User: What is the target, and where does the binder sit?

Reply: The target is a HolC family protein from Pseudomonadota, the chi subunit of DNA polymerase III. The site combines loops with neighbouring helices, offering aromatic and aliphatic side chains and exposed backbone groups.

User: Here are the starting sequences.

Target: MPRVDFHHDAPDKLRHACELVAGWHTAGRRVWIHCADDLLAARVDQMLWTFEHLAFVPHVRDGHPLADASPVRIGRDPALAPADAVLLNLSAQVPEGFEQREHIVEIVGRDAEDREAARARFVLYRQHGCDLHTRHATAEPA

Binder, a 78-residue minibinder: SRRAEVVQYALNRFKDAYEGDPNLDELLEGIKEEAEEALEELDELDVSEEVRERKREIYQEKYDAVEKMIEERKAAAQ

This is the structural model for those sequences.
Amino acid sequence: MPRVDFHHDAPDKLRHACELVAGWHTAGRRVWIHCADDLLAARVDQMLWTFEHLAFVPHVRDGHPLADASPVRIGRDPALAPADAVLLNLSAQVPEGFEQREHIVEIVGRDAEDREAARARFVLYRQHGCDLHTRHATAEPA
Amino acid sequence: SRRAEVVQYALNRFKDAYEGDPNLDELLEGIKEEAEEALEELDELDVSEEVRERKREIYQEKYDAVEKMIEERKAAAQ
Repeated sequence: MPRVDFHHDAPDKLRHACELVAGWHTAGRRVWIHCADDLLAARVDQMLWTFEHLAFVPHVRDGHPLADASPVRIGRDPALAPADAVLLNLSAQVPEGFEQREHIVEIVGRDAEDREAARARFVLYRQHGCDLHTRHATAEPA
Repeated sequence: SRRAEVVQYALNRFKDAYEGDPNLDELLEGIKEEAEEALEELDELDVSEEVRERKREIYQEKYDAVEKMIEERKAAAQ
């Protein structure tokens, strides 16, 4: 039964994604950034280098010869994601094979279209009995 | 090791992202200093030994790669 965390009301969805990835990396977690769209993947890839000057987050696009050794991977085929990796979903649809994941993370921006798509994903996870948790994207850590 | 190769690849990508930025060397020193501070604080963290060793690997690999790049850039500037 996957754990699924929704971070809602993110003022900048992609910047919030980078912040989460950096935090997981420094905590020692492996990360799969799920992107079905090549333009979005390229944007996230570039943004991770520069979103915060001292946040140096080693990462590769999946398919790179060193991908298996990378702590953070950006890819479109979630079957390739390590079983214990945090799967950060940046696609409009739930990741294929999501029922077999340990941990999925969703981010919901403020755009109405993004919120509508995220609601559809939330309903789908609930229908499959996932362990759903929600939190405000700008909430302070405990 | 292959993990060290990933870090070196990533650092080259970081350097390229800051191509032409006059502050690049200061950023590299900042990353090294953060890694050094993190390494010095590891034994005081309230975490499992497994997590402590994972963080040690992360920061040691970053420190080594950045220090090497700093030294190479100094040599090239002669």

How do they meet?

Reply: All structures and outcomes here are computed predictions, not measurements. The binder's first helix lies across target Trp49, Phe56, Pro58 and Leu66, with binder Arg13 forming a salt bridge to target Asp45. Its second helix reaches target His53 and Phe56, and its third meets target His25, Thr26 and Gly28. Each trial mutates the running best, initially this design.

User: What does Y9L/R54T do?

Reply: Predicted affinity decreases, so the starting design stays. In the first helix, binder Tyr9 rests against target Val60 and His64, whereas leucine reaches only His64. In the third, Thr54 gives up the arginine's contact with target Gly28. Both replacements may be too short, though their effects cannot be separated.

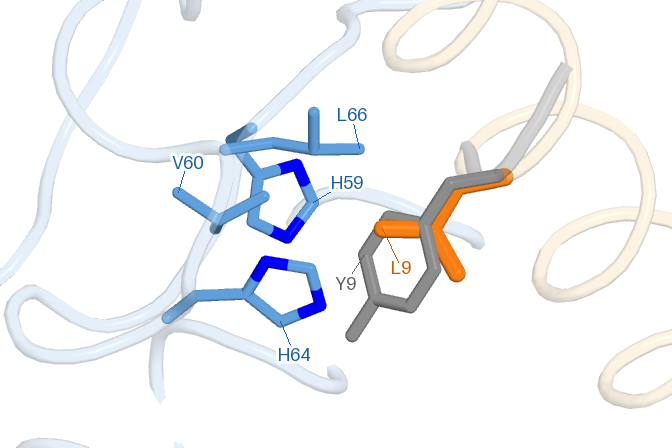
Y9L near target His59, Val60, His64 and Leu66, with the old side chain gray, the new one orange and target residues blue. Here and below, any dashes link polar atoms that lie close in one sampled model; some don't hold up in repeat predictions, and the text doesn't count them.

User: And V7D/L27Y?

Reply: This pair ranks lower and is dropped. Binder Val7 touches target Phe56, but aspartate, a poor partner for a nonpolar ring, makes no lasting contact. In the second helix, Tyr27 keeps the leucine's packing against target His53 and adds a hydrogen bond to it. Meanwhile, binder Tyr18 loses His53 and binder Leu11 loses Phe56, which may outweigh the gains.

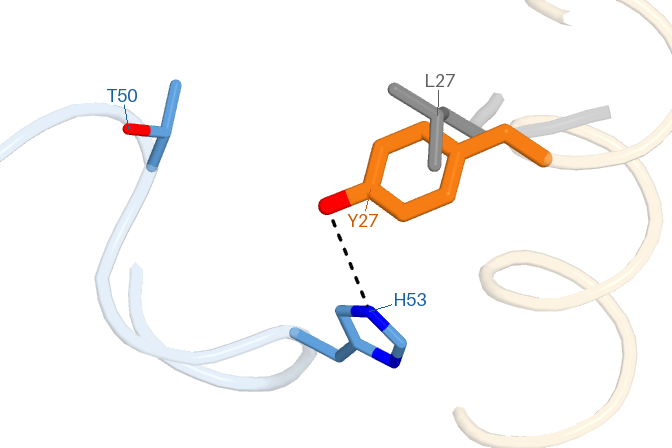
L27Y beside target Thr50 and His53, with the old binder overlaid on the new pose.

User: How does A10L/L27M fare?

Reply: It underperforms badly in silico, with no reliable binding arrangement, and is discarded. Binder Ala10 nestles among target Trp49, Phe56 and Pro58, where leucine plausibly lacks room. Methionine also replaces the binder leucine against target His53, so crowding is only one possible explanation.

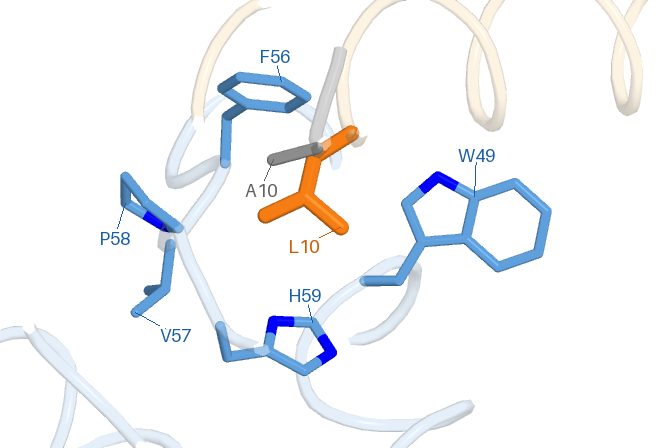
A10L with target Trp49, Phe56, Val57, Pro58 and His59.

User: What about V6W/Y9S/G30L?

Reply: Predicted affinity falls sharply and the binder docks differently, so the running best stands. Binder Val6 fits against target Leu66, Ala69 and Ser70, but the bulky tryptophan ends up on target Leu54. Ser9 loses the tyrosine's contacts. Binder Gly30 only grazes target Leu54, while Leu30 now meets target Val60 and Leu66. The new hydrophobic contacts apparently cannot replace the original fit.

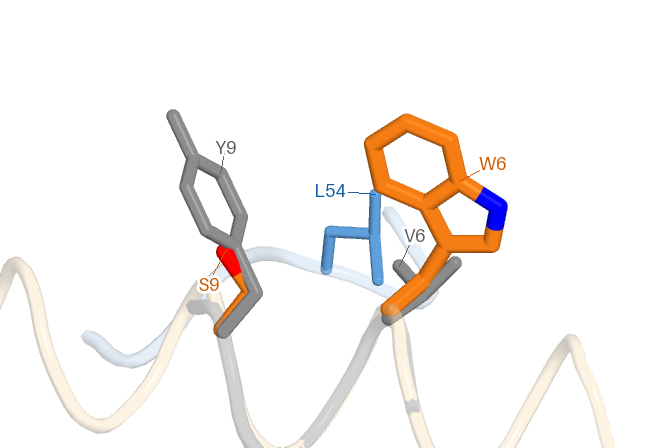
V6W and Y9S with target Leu54, the old binder superimposed on the new pose.

User: What happens with R13L/K62F?

Reply: The design ranks far lower, cannot be placed with confidence and is set aside. Binder Arg13 pairs with target Asp45 and lies against Trp49. Binder Lys62, in the third helix, hydrogen bonds to target His25 and the Phe56 backbone while packing against both residues and Pro58. Neither hydrophobic replacement can supply those polar interactions, a likely cause.

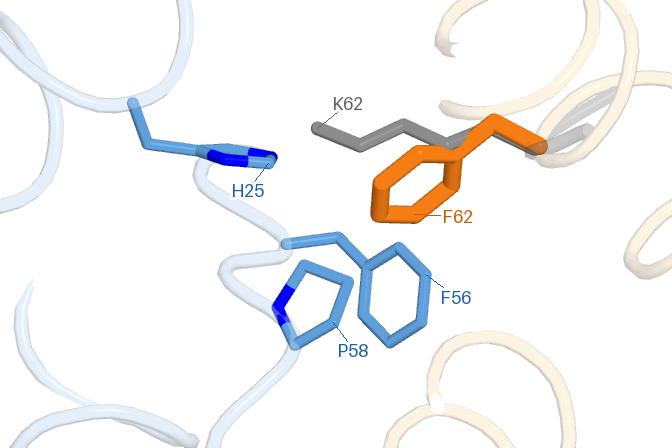
K62F near target His25, Phe56 and Pro58, with the variant overlaid on the earlier pose.

User: And V6R/R13G/K62R?

Reply: This is predicted to be strongly deleterious, again with no dependable pose, and is not kept. Binder Arg6 brings a long, charged side chain to the valine's largely nonpolar patch. Gly13 removes the salt bridge and may weaken the helix. Arg62 retains lysine's charge but has a broader tip. Any of these could contribute.

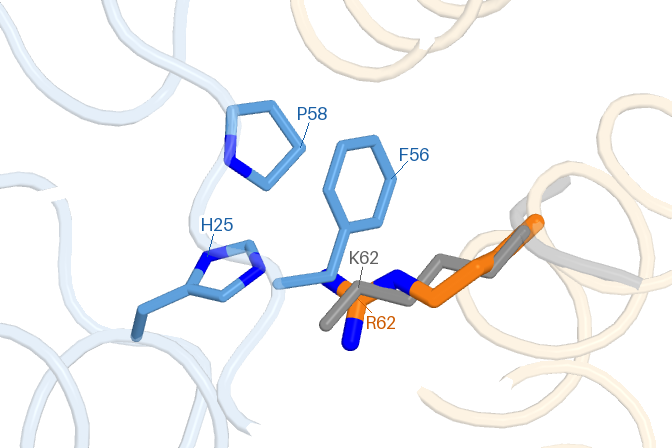
K62R beside target His25, Phe56 and Pro58, with the variant placed on the earlier pose.

User: What does F14D/R54S do?

Reply: It ranks lower, leaving the running best unchanged. Binder Phe14 packs against target Phe56; aspartate touches both that ring and Trp49, probably an uncomfortable setting for a negative charge. Binder Ser54 trades target Gly28 for contact with Thr26, including a backbone hydrogen bond. Binder Tyr18 also loses its hold on target Thr50 and His53.

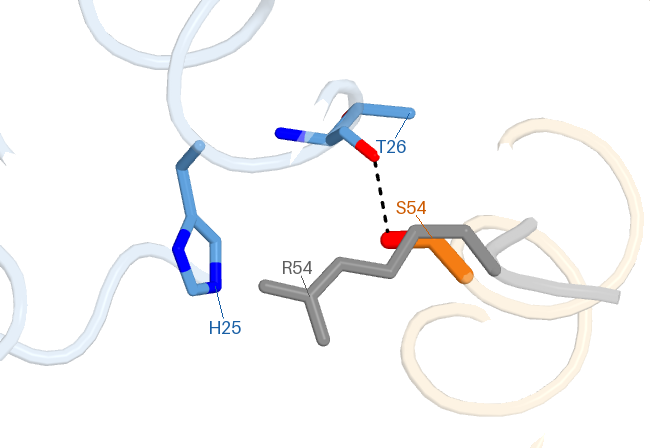
R54S near target His25 and Thr26, with the old binder laid over the new pose.

User: How about A10S/R54Y?

Reply: Predicted affinity increases, and this becomes the running best. Binder Ser10 keeps alanine's packing against target Trp49, Phe56 and Pro58 and adds a hydrogen bond to the target His59 backbone. Binder Tyr54 retains target Gly28 and also reaches Arg30. A small hydroxyl in a tight space and a ring beside an arginine are both plausible gains, but neither is tested alone.

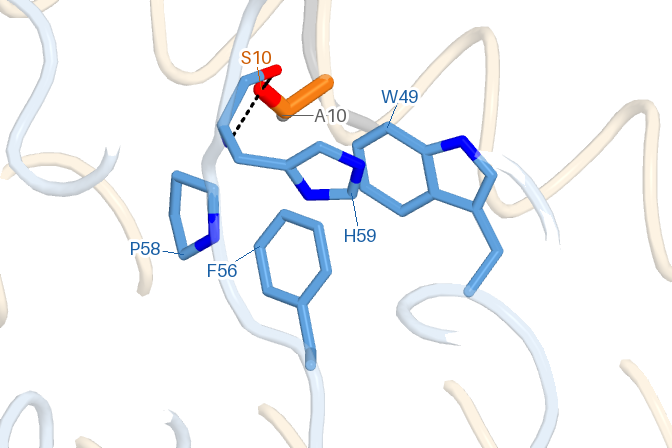
A10S among target Trp49, Phe56, Pro58 and His59.

User: What about Y18F/Y54F?

Reply: It outperforms the running best in silico and replaces it. Each mutation removes a hydroxyl. Binder Phe18 touches target Thr50 just as the tyrosine does. Binder Phe54 keeps target Arg30 and exchanges Gly28 for Pro71, a good partner for a nonpolar ring. Binder Val51 now covers Gly28, and binder Arg3 hydrogen bonds to the target Ala69 backbone, although it approaches the similarly charged Arg30.

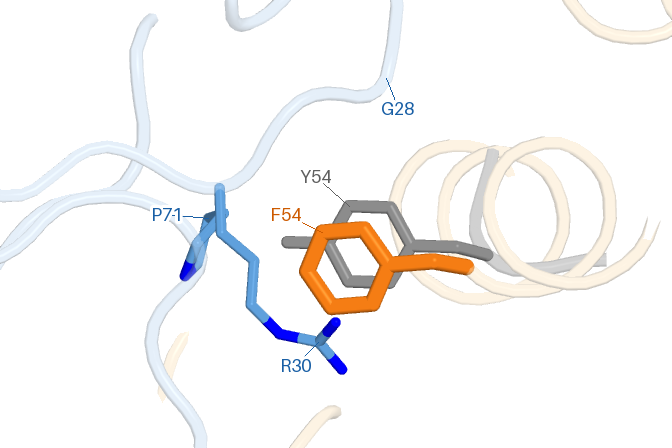
Y54F with target Gly28, Arg30 and Pro71.

User: And F14L/D21F?

Reply: The pair ranks much lower and is rejected. Binder Leu14 touches target Phe56 as phenylalanine does, and binder Val7 gains contact with that ring. Binder position 21, in a loop, has no persistent target contact with either side chain. The contacts do not explain the drop.

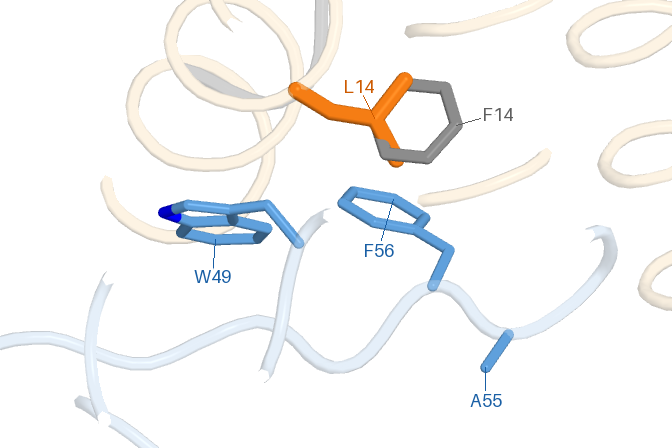
F14L beside target Trp49, Ala55 and Phe56.

User: What comes of R3L/F14H?

Reply: It is predicted to be neutral, so the running best stays. Binder Leu3 removes the positive charge near target Arg30 but sacrifices the hydrogen bond to Ala69, only brushing that residue and Pro71. Binder His14 keeps target Phe56 and adds hydrogen bonds to the backbone of target Trp49 and His53. Gains and losses may cancel.

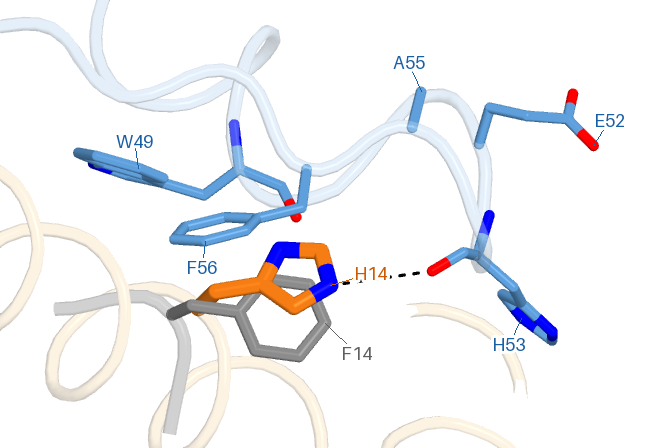
F14H with target Trp49, Glu52, His53, Ala55 and Phe56.

User: How does R2Y/K62R do?

Reply: Predicted affinity decreases steeply, and neither mutation is kept. Binder Arg2 forms a salt bridge with target Asp68, hydrogen bonds to the Pro65 backbone and packs against Leu66; tyrosine merely skims Leu66 and Ala69. Binder Arg62 preserves lysine's hydrogen bonds but loses target Pro58, and binder residues 3, 51 and 54 also shed contacts. Losing the Arg2 anchor is a plausible, unproven cause.

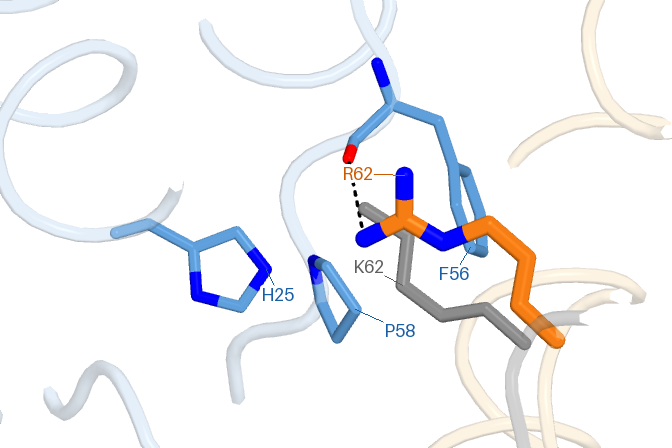
K62R with target His25, Phe56 and Pro58.

User: And S10F/F14Y?

Reply: It underperforms by a wide margin in silico, yields no trustworthy pose and is dropped. Binder Phe10 cannot make serine's hydrogen bond to target His59 and, like leucine earlier, probably overfills the space. Binder Tyr14 adds a hydroxyl near target Phe56, with an effect that cannot be separated out.

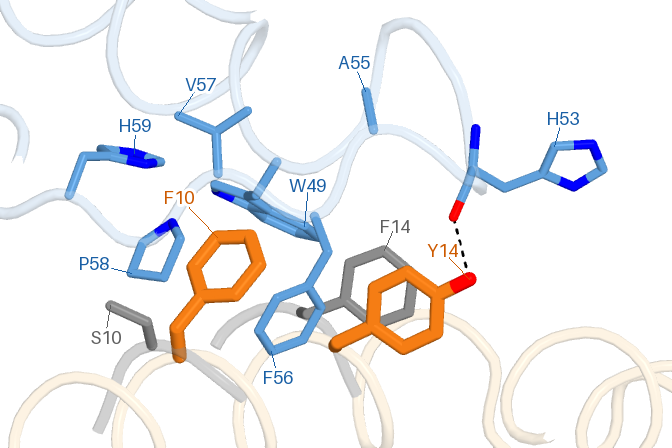
S10F and F14Y with target Trp49, His53 and Ala55 through His59.

User: What about F14L/F18Y/L27I?

Reply: These are predicted to be beneficial together and become the running best. Binder Leu14 stays on target Phe56, Tyr18 adds target His53 to its Thr50 contact, and Ile27 keeps the leucine's contact with His53. Binder Val7, Ala17 and Ile31 gain target Phe56, Trp49 and Leu54, respectively, suggesting a closer overall fit. Leucine at 14 is evidently tolerable here, which casts suspicion on D21F in the earlier pair.

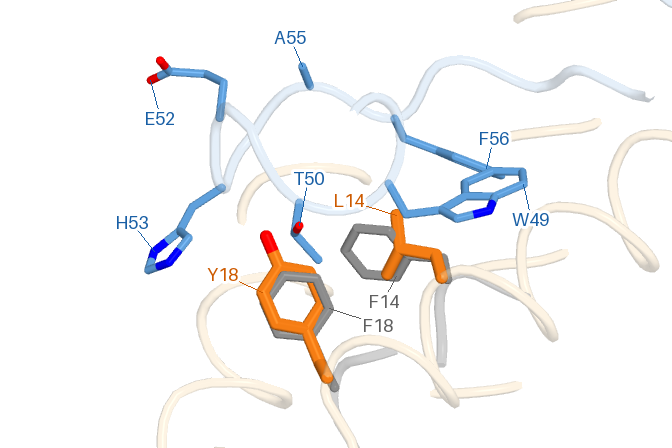
F18Y and F14L near target Trp49, Thr50, Glu52, His53, Ala55 and Phe56.

User: What does I31K/K55N/K62R do?

Reply: It ranks far lower, with no credible docking, so the running best holds. Binder Lys31 puts a charge where isoleucine meets the hydrophobic target Leu54 and Phe56. Asn55 may be too short to copy the binder lysine's hydrogen bond to the target Thr26 backbone. Arg62 again accompanies a large loss, but never appears alone.

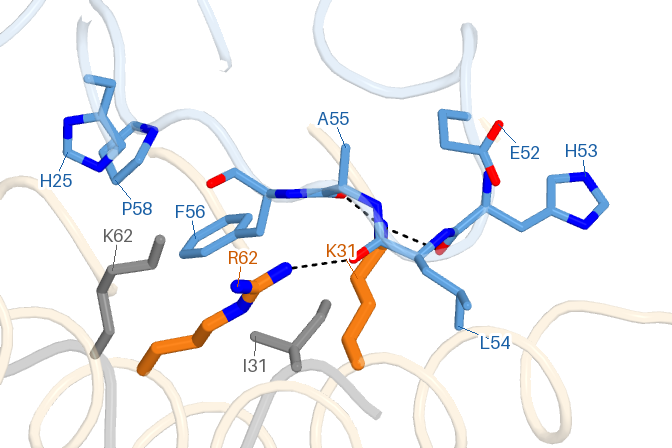
I31K and K62R with target His25, Glu52 through Phe56, and Pro58.

User: And D21F/V51Q?

Reply: Predicted affinity drops greatly, and the pair is discarded. Binder Gln51 loses valine's contact with target Gly28, while binder position 21 again makes no steady contact. Both designs carrying D21F fare much worse, so the aspartate may support the binder's own loop, though the interface cannot confirm that.

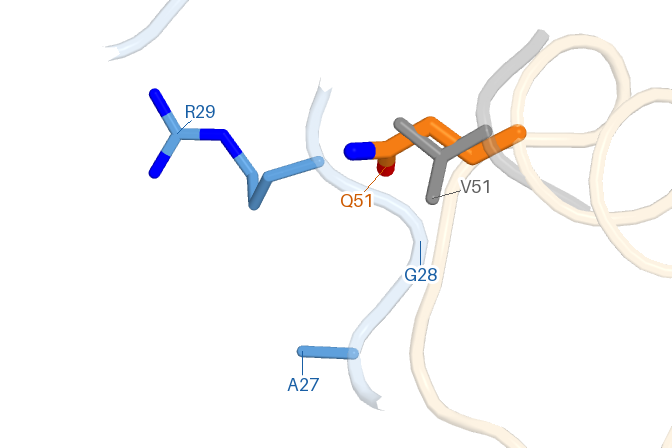
V51Q near target Ala27, Gly28 and Arg29.

User: Which design is best overall?

Reply: The one from the F14L/F18Y/L27I trial, which ranks far higher than the start and has a confidently predicted interface. Its net mutations are A10S/F14L/L27I/R54F, since binder position 18 returns to tyrosine.

Its sequence is: SRRAEVVQYSLNRLKDAYEGDPNLDEILEGIKEEAEEALEELDELDVSEEVREFKREIYQEKYDAVEKMIEERKAAAQ

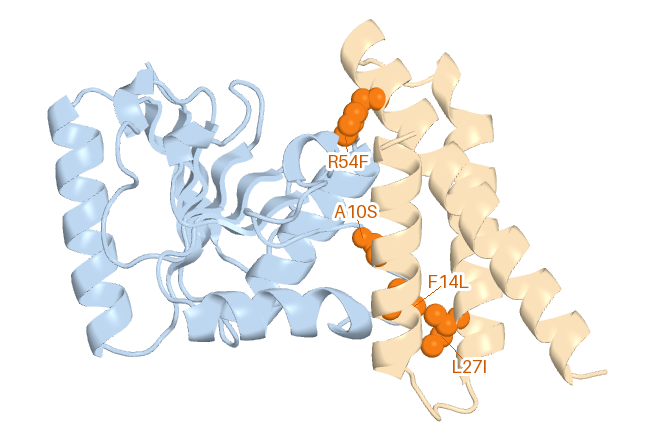
The final complex, with the target pale blue, the binder pale orange and side chains that differ from the start as orange spheres.

User: What does this target want from a binder?

Reply: The predictions favor nonpolar coverage of target Phe56, supplied by binder Val7, Leu11, Leu14, Ile31 and Val66, with something small at position 10, such as a serine that bonds to the target His59 backbone. They favor a ring at binder position 54 against target Arg30 and Pro71, another at 18 against Thr50, and a branched aliphatic residue at 27 beside His53. Binder Val6 and Tyr9 cover the target's stretch from Val60 to Ser70, and binder Val51 covers Gly28.

Around this packing, they favor keeping the polar anchors: binder Arg2 with target Asp68, Arg13 with Asp45, Lys55 with the Thr26 backbone, and Lys62 with His25 and the Phe56 backbone.

They disfavor bulk at binder positions 6 and 10, charges at 7, 14 and 31, short polar residues at 54, phenylalanine at 21, and replacing Lys62, even with arginine. Because every trial combines mutations, each of these preferences is an inference.